# Side-chain substitutions in a minibinder for a Dysosmobacter regulator

The starting design is a helical minibinder of 71 residues that rests its second and third helices against a helix-turn-helix transcriptional regulator from Dysosmobacter.

Target sequence: MAYPTIDLAATGAHIRQLRLEQGYSVQDLQTYLGLEHPQAIYHWQHGRNLPSVDNLYALSKLWGVPMDKIIVEQAA

Starting binder sequence: MEEELKARIEELEAEVAPLRAEAAGKQTPKQKRMARKLIRPAKQMKAEGNDRIAIRVLKLLIYRFKQAIAQ

The two are predicted to dock like this:
């Protein structure tokens, strides 16, 4: 089996989709995660980088979605 | 240190009740659904002993009630 990689763009889009489906604004997530600025969330949603493990864990608990179901693997 | 987190949870829960009551007449249906949605993970995290996350969910819930009151 080939080693899976994370699709940053697809993961970012999925984070945005989950946020909207769950009814959260970017400011809601900023408040929940304790972020000084919203830019980190913006960067995640646009696929510039992934959330840290701590932030991903906090999102998983807020949304009731396992961390590995937030992440999108790159298609083979 | 865990006693402090549990005391903090109790303080936040006590703050939620009057804010929820005050917000009730001012919330849209969407805001009411979101508030109900946040109560579940707050209770679940508390039950699981994940006090730090429970505190964060309770703070978000309080934030949203205050926004509804101020709108």
């Amino acid at each position: 089996m080939a080693y899976p990689t994370i699709d940053l763009a697809a993961t970012g889009a999925h984070i945005r989709q989950l946020r909207l489906e769950q009814g959260y604004s970017v400011q809601d997530l900023q408040t929940y995660l304790g972020l000084e600025h919203p830019q980190a969330i913006y960067h995640w949603q646009h696929g510039r980088n992934l959330p840290s493990v701590d932030n991903l864990y906090a999102l998983s608990k807020l949304w009731g979605v396992p961390m590995d179901k937030i992440i999108v693997e790159q298609a083979a | 240190m865990e006693e402090e987190l549990k005391a903090r949870i109790e303080e936040l829960e006590a703050e939620v009740a009057p804010l929820r009551a005050e917000a009730a007449g001012k919330q849209t249906p969407k805001q009411k659904r979101m508030a109900r949605k946040l109560i579940r993970p707050a209770k679940q995290m508390k039950a699981e002993g994940n006090d730090r996350i429970a505190i964060r969910v309770l703070k978000l819930l309080i934030y949203r009630f205050k926004q509804a009151i101020a709108q």

On binder helix 2, Met34, Lys37 and Leu38 meet target Gln22 and the loop residues Gly23 and Tyr24, while Met45 touches target Lys61. Binder Asn50, in a loop, hydrogen-bonds to target Tyr57. On helix 3, Ile53 lies against target Tyr57 and Ala58, while Arg56, Leu60, Tyr63 and Arg64 face the target helix bearing Gln27, Asp28, Thr31 and Tyr32.

All structures and outcomes come from computing and comparing predicted interfaces, and none is measured.

## Lys37Asn and Arg64Asn

How would Lys37Asn with Arg64Asn change the interaction with the target? The pair is predicted to weaken it. Binder Asn37 keeps a hydrogen bond to the backbone of target Gln22 but loses lysine's side-chain bond and packing there. Binder Asn64, short and neutral, gives up the salt bridge to target Asp28. Either loss could be responsible, and neither substitution is kept.

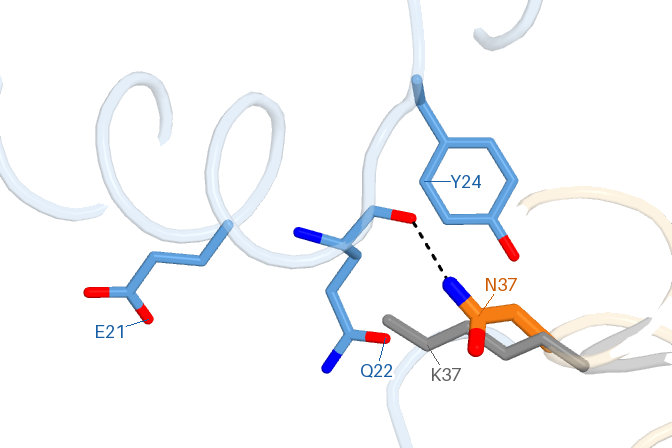
Lys37Asn near target Glu21, Gln22 and Tyr24, with the old side chain gray, the new one orange and target residues blue. Dashes in these pictures mark polar contacts in a single prediction; the discussion ignores those that don't recur across predictions.

## Met34Ile

What happens to affinity when Met34Ile enters helix 2? Predicted affinity holds steady. Isoleucine covers target Gly23 and Tyr24 as methionine does, so either hydrophobic side chain seems adequate, although binder Leu60 loses touch with Tyr24. Met34 stays.

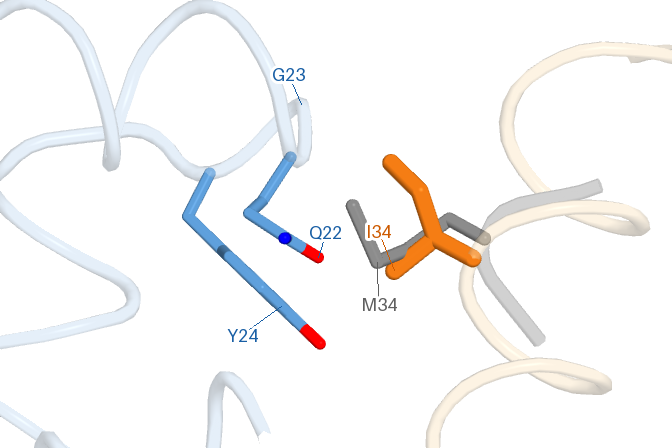
Met34Ile beside target Gln22, Gly23 and Tyr24.

## Arg56Gly

How would binding shift if helix 3 took on Arg56Gly? It is predicted to strengthen. Arginine leans on target Tyr32, which glycine hardly reaches, and binder Leu60 also loses contact with target Thr31. Lost contacts do not explain a gain, especially as glycine usually destabilizes helices, but a bulky side chain may crowd this spot. Gly56 is carried forward.

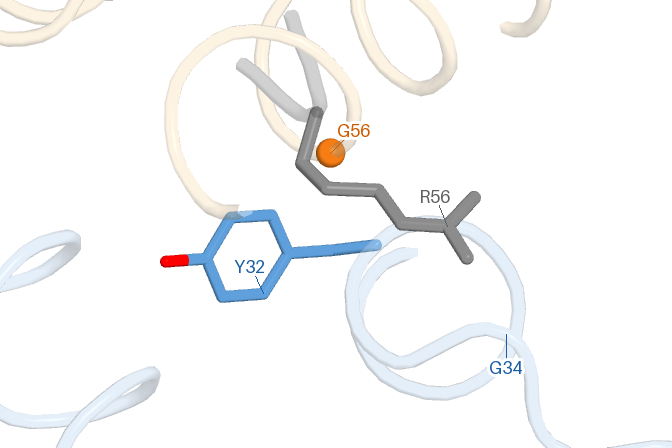
Arg56Gly near target Tyr32 and Gly34.

## Leu60Ile

Is Leu60Ile harmful or helpful? Very harmful, the prediction suggests. Binder Leu60 nestles against target Tyr24, Asp28 and Tyr32, whereas the isoleucine variant cannot be placed reliably. Isoleucine is equally large but branches closer to the backbone, so shape may matter here. Leucine stays.

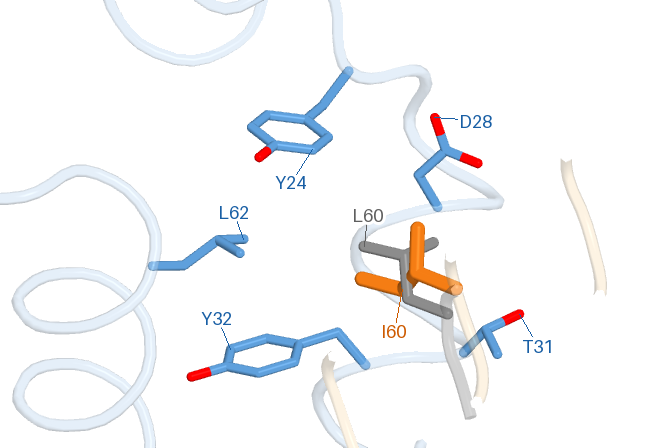
Leu60Ile among target Tyr24, Asp28, Thr31, Tyr32 and Leu62.

## Gly56Leu and Leu60Glu

Would a variant with Gly56Leu and Leu60Glu bind less well than the best design so far? Yes, far less well in the prediction. Its placement is uncertain, leaving no new contacts to interpret. Glutamate would bring negative charge toward target Asp28, and leucine would restore bulk near target Tyr32, but their effects cannot be separated. Both are dropped.

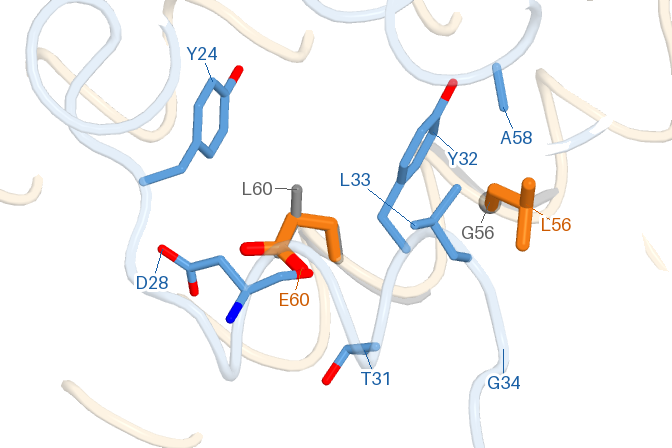
Leu60Glu and Gly56Leu, overlaid on the earlier design's pose, near target Tyr24, Asp28, Thr31 and Tyr32.

## Met34Trp

How would Met34Trp alter the interaction? It is expected to weaken it. Tryptophan still touches target Tyr24 and trades packing on Gly23 for a hydrogen bond to that residue's backbone. However, binder Lys37 loses its bond to the side chain of target Gln22, so the large ring may unsettle its neighbors. Met34 is retained.

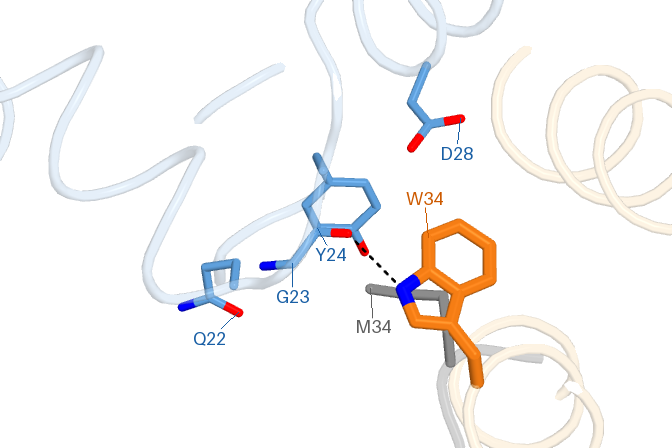
Met34Trp beside target Gln22, Gly23, Tyr24 and Asp28.

## Met1Ser and Pro18Arg

What happens to affinity when Met1Ser and Pro18Arg are introduced? Computed affinity rises. Neither binder position has a lasting target contact before or after, so contacts offer no explanation. Replacing proline, which lacks a backbone hydrogen-bond donor, might steady helix 1, but neither substitution is tested alone. Both are carried forward.

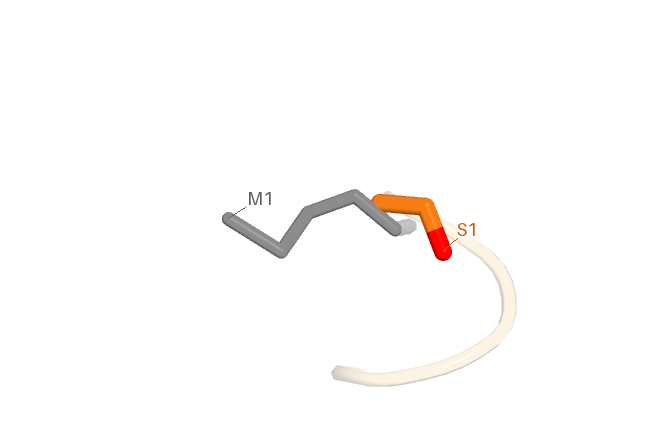
Met1Ser, with no target residue close enough to draw.

## Leu60Lys

How would binding shift with Leu60Lys? It is predicted to weaken sharply. Leucine's packing gives way to a complex with no dependable arrangement. Lysine could in principle pair with target Asp28, but burying its charge beside target Tyr24 and Tyr32 is probably costly. The variant is set aside.

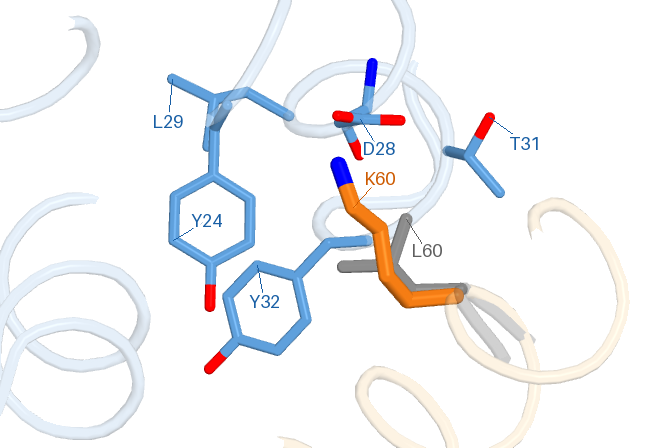
Leu60Lys, overlaid on the earlier design's pose, near target Tyr24, Asp28, Leu29, Thr31 and Tyr32.

## Leu60Phe

Does Leu60Phe help or harm? It greatly harms predicted binding. Phenylalanine might seem a natural partner for target Tyr24 and Tyr32, yet no trustworthy bound position emerges. Its rigid ring may not fit the space that leucine fills, and Leu60 remains.

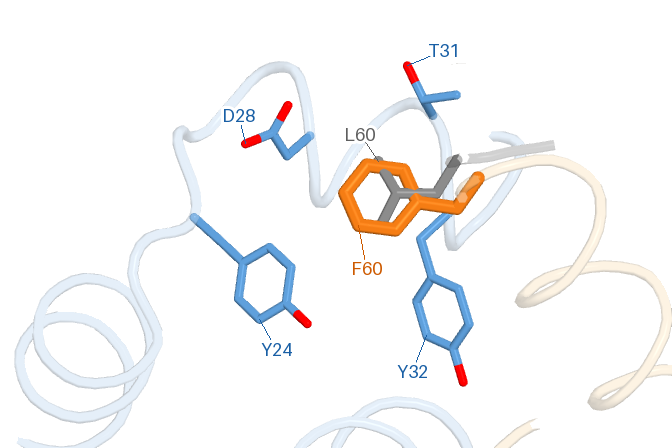
Leu60Phe among target Tyr24, Asp28, Thr31 and Tyr32.

## Tyr63Thr

Would the Tyr63Thr variant bind less well than the best design so far? Yes, according to the model. On helix 3, tyrosine spans target Gln27, Asp28 and Thr31, while threonine only grazes Thr31. Binder Lys59 gains packing and a backbone hydrogen bond at Thr31, apparently too little to offset the lost reach. Tyr63 stays.

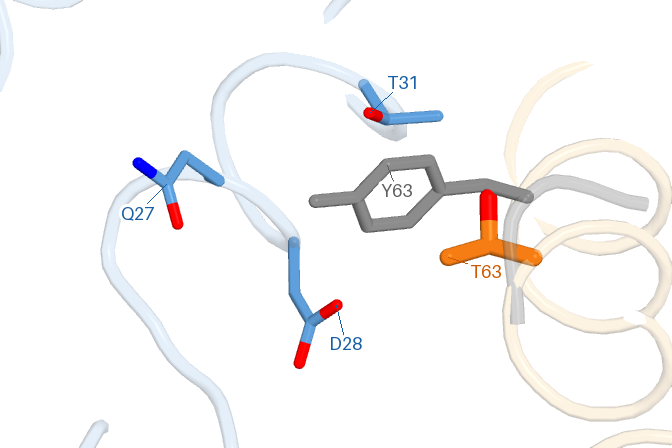
Tyr63Thr facing target Gln27, Asp28 and Thr31.

## Gly56Tyr

How would Gly56Tyr change the interaction? It would weaken it greatly, by the prediction. The new ring rests on target Tyr32, but binder Leu60 exchanges its contact with Tyr32 for one with Thr31, and binder Tyr63 loses target Asp28. As with arginine, bulk at position 56 may disturb how Leu60 sits. Glycine is kept.

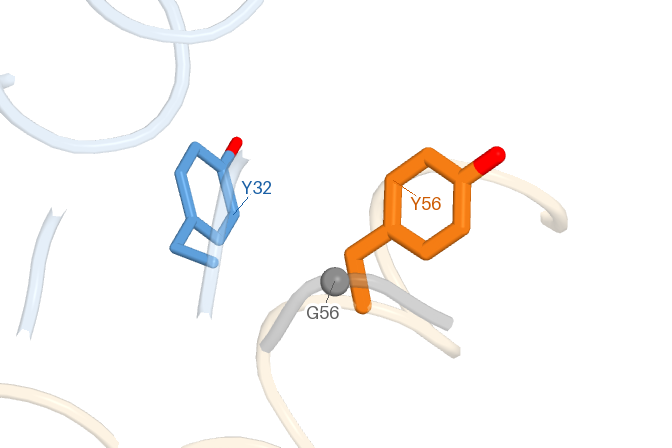
Gly56Tyr beside target Tyr32.

## Pro41Leu

What becomes of affinity with Pro41Leu in helix 2? Modelled affinity rises. Proline makes no consistent target contact, whereas leucine reaches target Leu62. Hydrophobic packing and perhaps a more regular helix seem to outweigh the loss of the hydrogen bond from binder Lys37 to the backbone of target Gln22. Leu41 joins the best design so far.

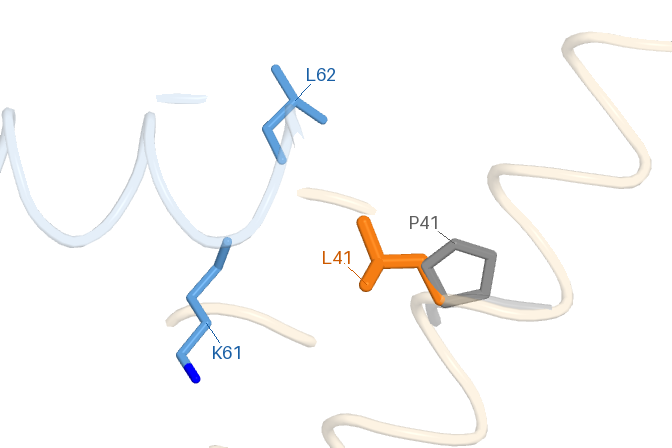
Pro41Leu near target Lys61 and Leu62.

## Leu38Arg

How would binding shift if the binder took on Leu38Arg? It is expected to weaken. Arginine still lies against target Tyr24, but binder Met34 loses target Gly23 and Tyr24, and binder Lys37 loses its bond to target Gln22. A long, charged side chain may disrupt this stretch of helix 2, despite a new hydrogen bond from binder Arg64 to the Gly23 backbone. Leu38 stays.

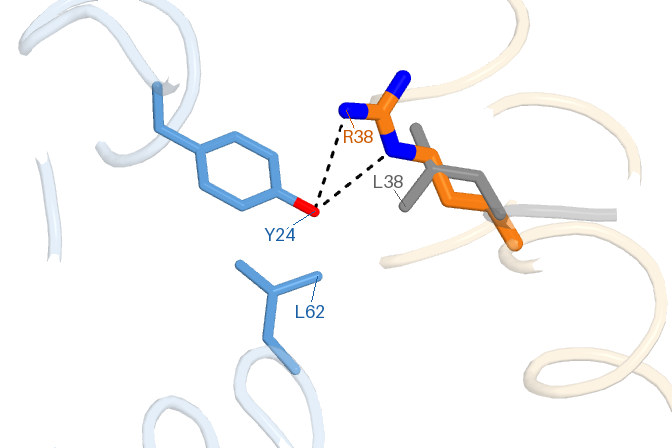
Leu38Arg near target Tyr24 and Leu62.

## Lys59Leu and Tyr63Arg

Is Lys59Leu with Tyr63Arg harmful or helpful? Neither, as far as the prediction shows. Binder position 59 only brushes target Thr31 either way. Arg63 preserves tyrosine's packing on target Gln27 and Thr31 and adds a salt bridge to Asp28, while binder Met34 loses target Gly23. These changes may cancel or may each matter little. The pair is not adopted.

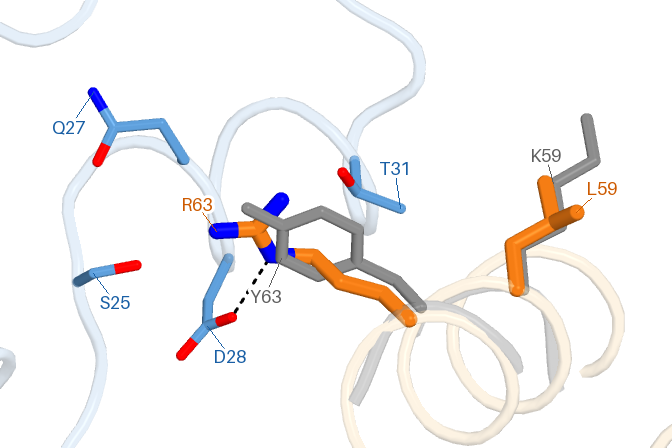
Tyr63Arg and Lys59Leu near target Ser25, Gln27, Asp28 and Thr31.

## Met45Trp and Leu60Phe

Would a variant with Met45Trp and Leu60Phe bind less well than the best design so far? Yes, its computed binding is far weaker. Beforehand, binder Met45 touches target Lys61, and binder Leu60 meets target Tyr24, Asp28 and Tyr32. Afterward, the model cannot settle on a placement. Leu60Phe alone has a similar effect in an earlier design, so the role of Trp45 is unknown. Neither is kept.

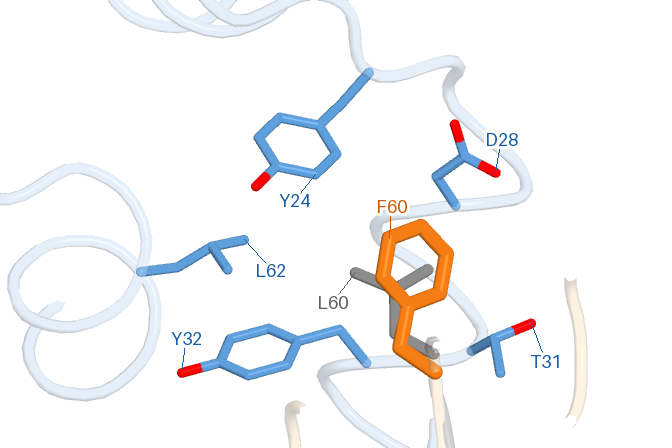
Leu60Phe near target Tyr24, Asp28, Thr31, Tyr32 and Leu62.

## Val57Leu

How would Val57Leu change the interaction? The prediction is that it likely wouldn't. Both side chains reach from helix 3 to target Tyr32, and leucine's extra carbon brings no new partner. Val57 remains.

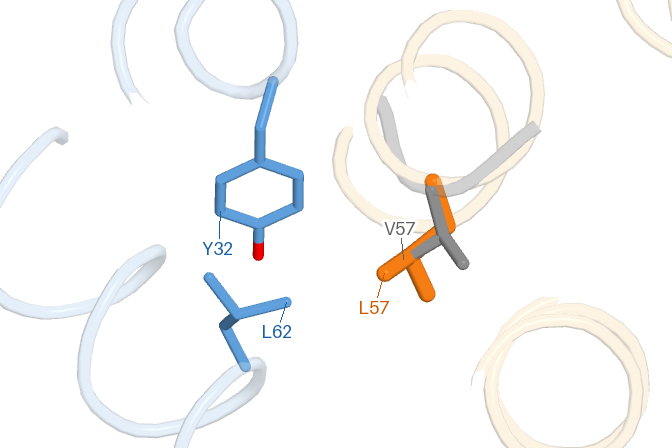
Val57Leu near target Tyr32 and Leu62.

## The resulting design and what the target favors

The best design overall carries Met1Ser, Pro18Arg, Pro41Leu and Arg56Gly. It has a confidently modelled interface and is predicted to bind far better than the start.

Final binder sequence: SEEELKARIEELEAEVARLRAEAAGKQTPKQKRMARKLIRLAKQMKAEGNDRIAIGVLKLLIYRFKQAIAQ

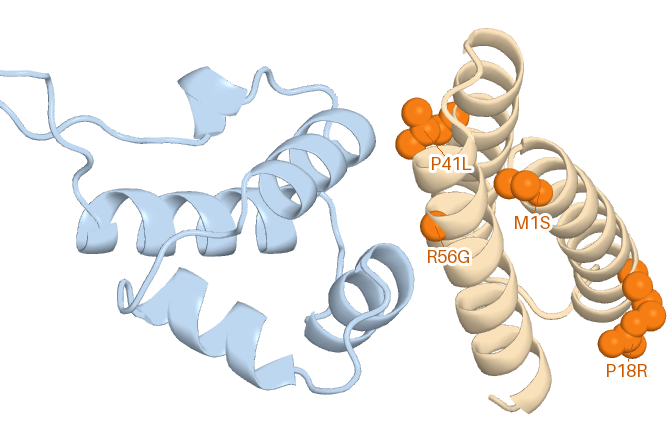
The whole final complex, with the target pale blue, the binder pale orange and side chains that differ from the start as orange spheres.

The predictions favor leucine at binder position 60, seated against target Tyr24, Asp28 and Tyr32, with glycine leaving room at 56. Valine or leucine serves at 57. Position 63 appears to need the reach of tyrosine, or possibly arginine, to cover target Gln27 and Thr31.

On helix 2, they favor medium-sized hydrophobic side chains: methionine or isoleucine at 34 and leucine at 38 against target Tyr24, and leucine at 41 against target Leu62. Binder Met45 and Ile53 extend the packing to target Tyr57, Ala58 and Lys61, while binder Lys37, Asn50 and Arg64 make polar links to target Gln22, Tyr57 and Asp28 respectively, though none of these five is varied alone. Away from the interface, Ser1 and Arg18 are favored as a pair.

The predictions argue against isoleucine, phenylalanine or charge at binder position 60, bulk at 56, tryptophan at 34, arginine at 38, proline at 41, threonine at 63, and shortening both 37 and 64 to asparagine.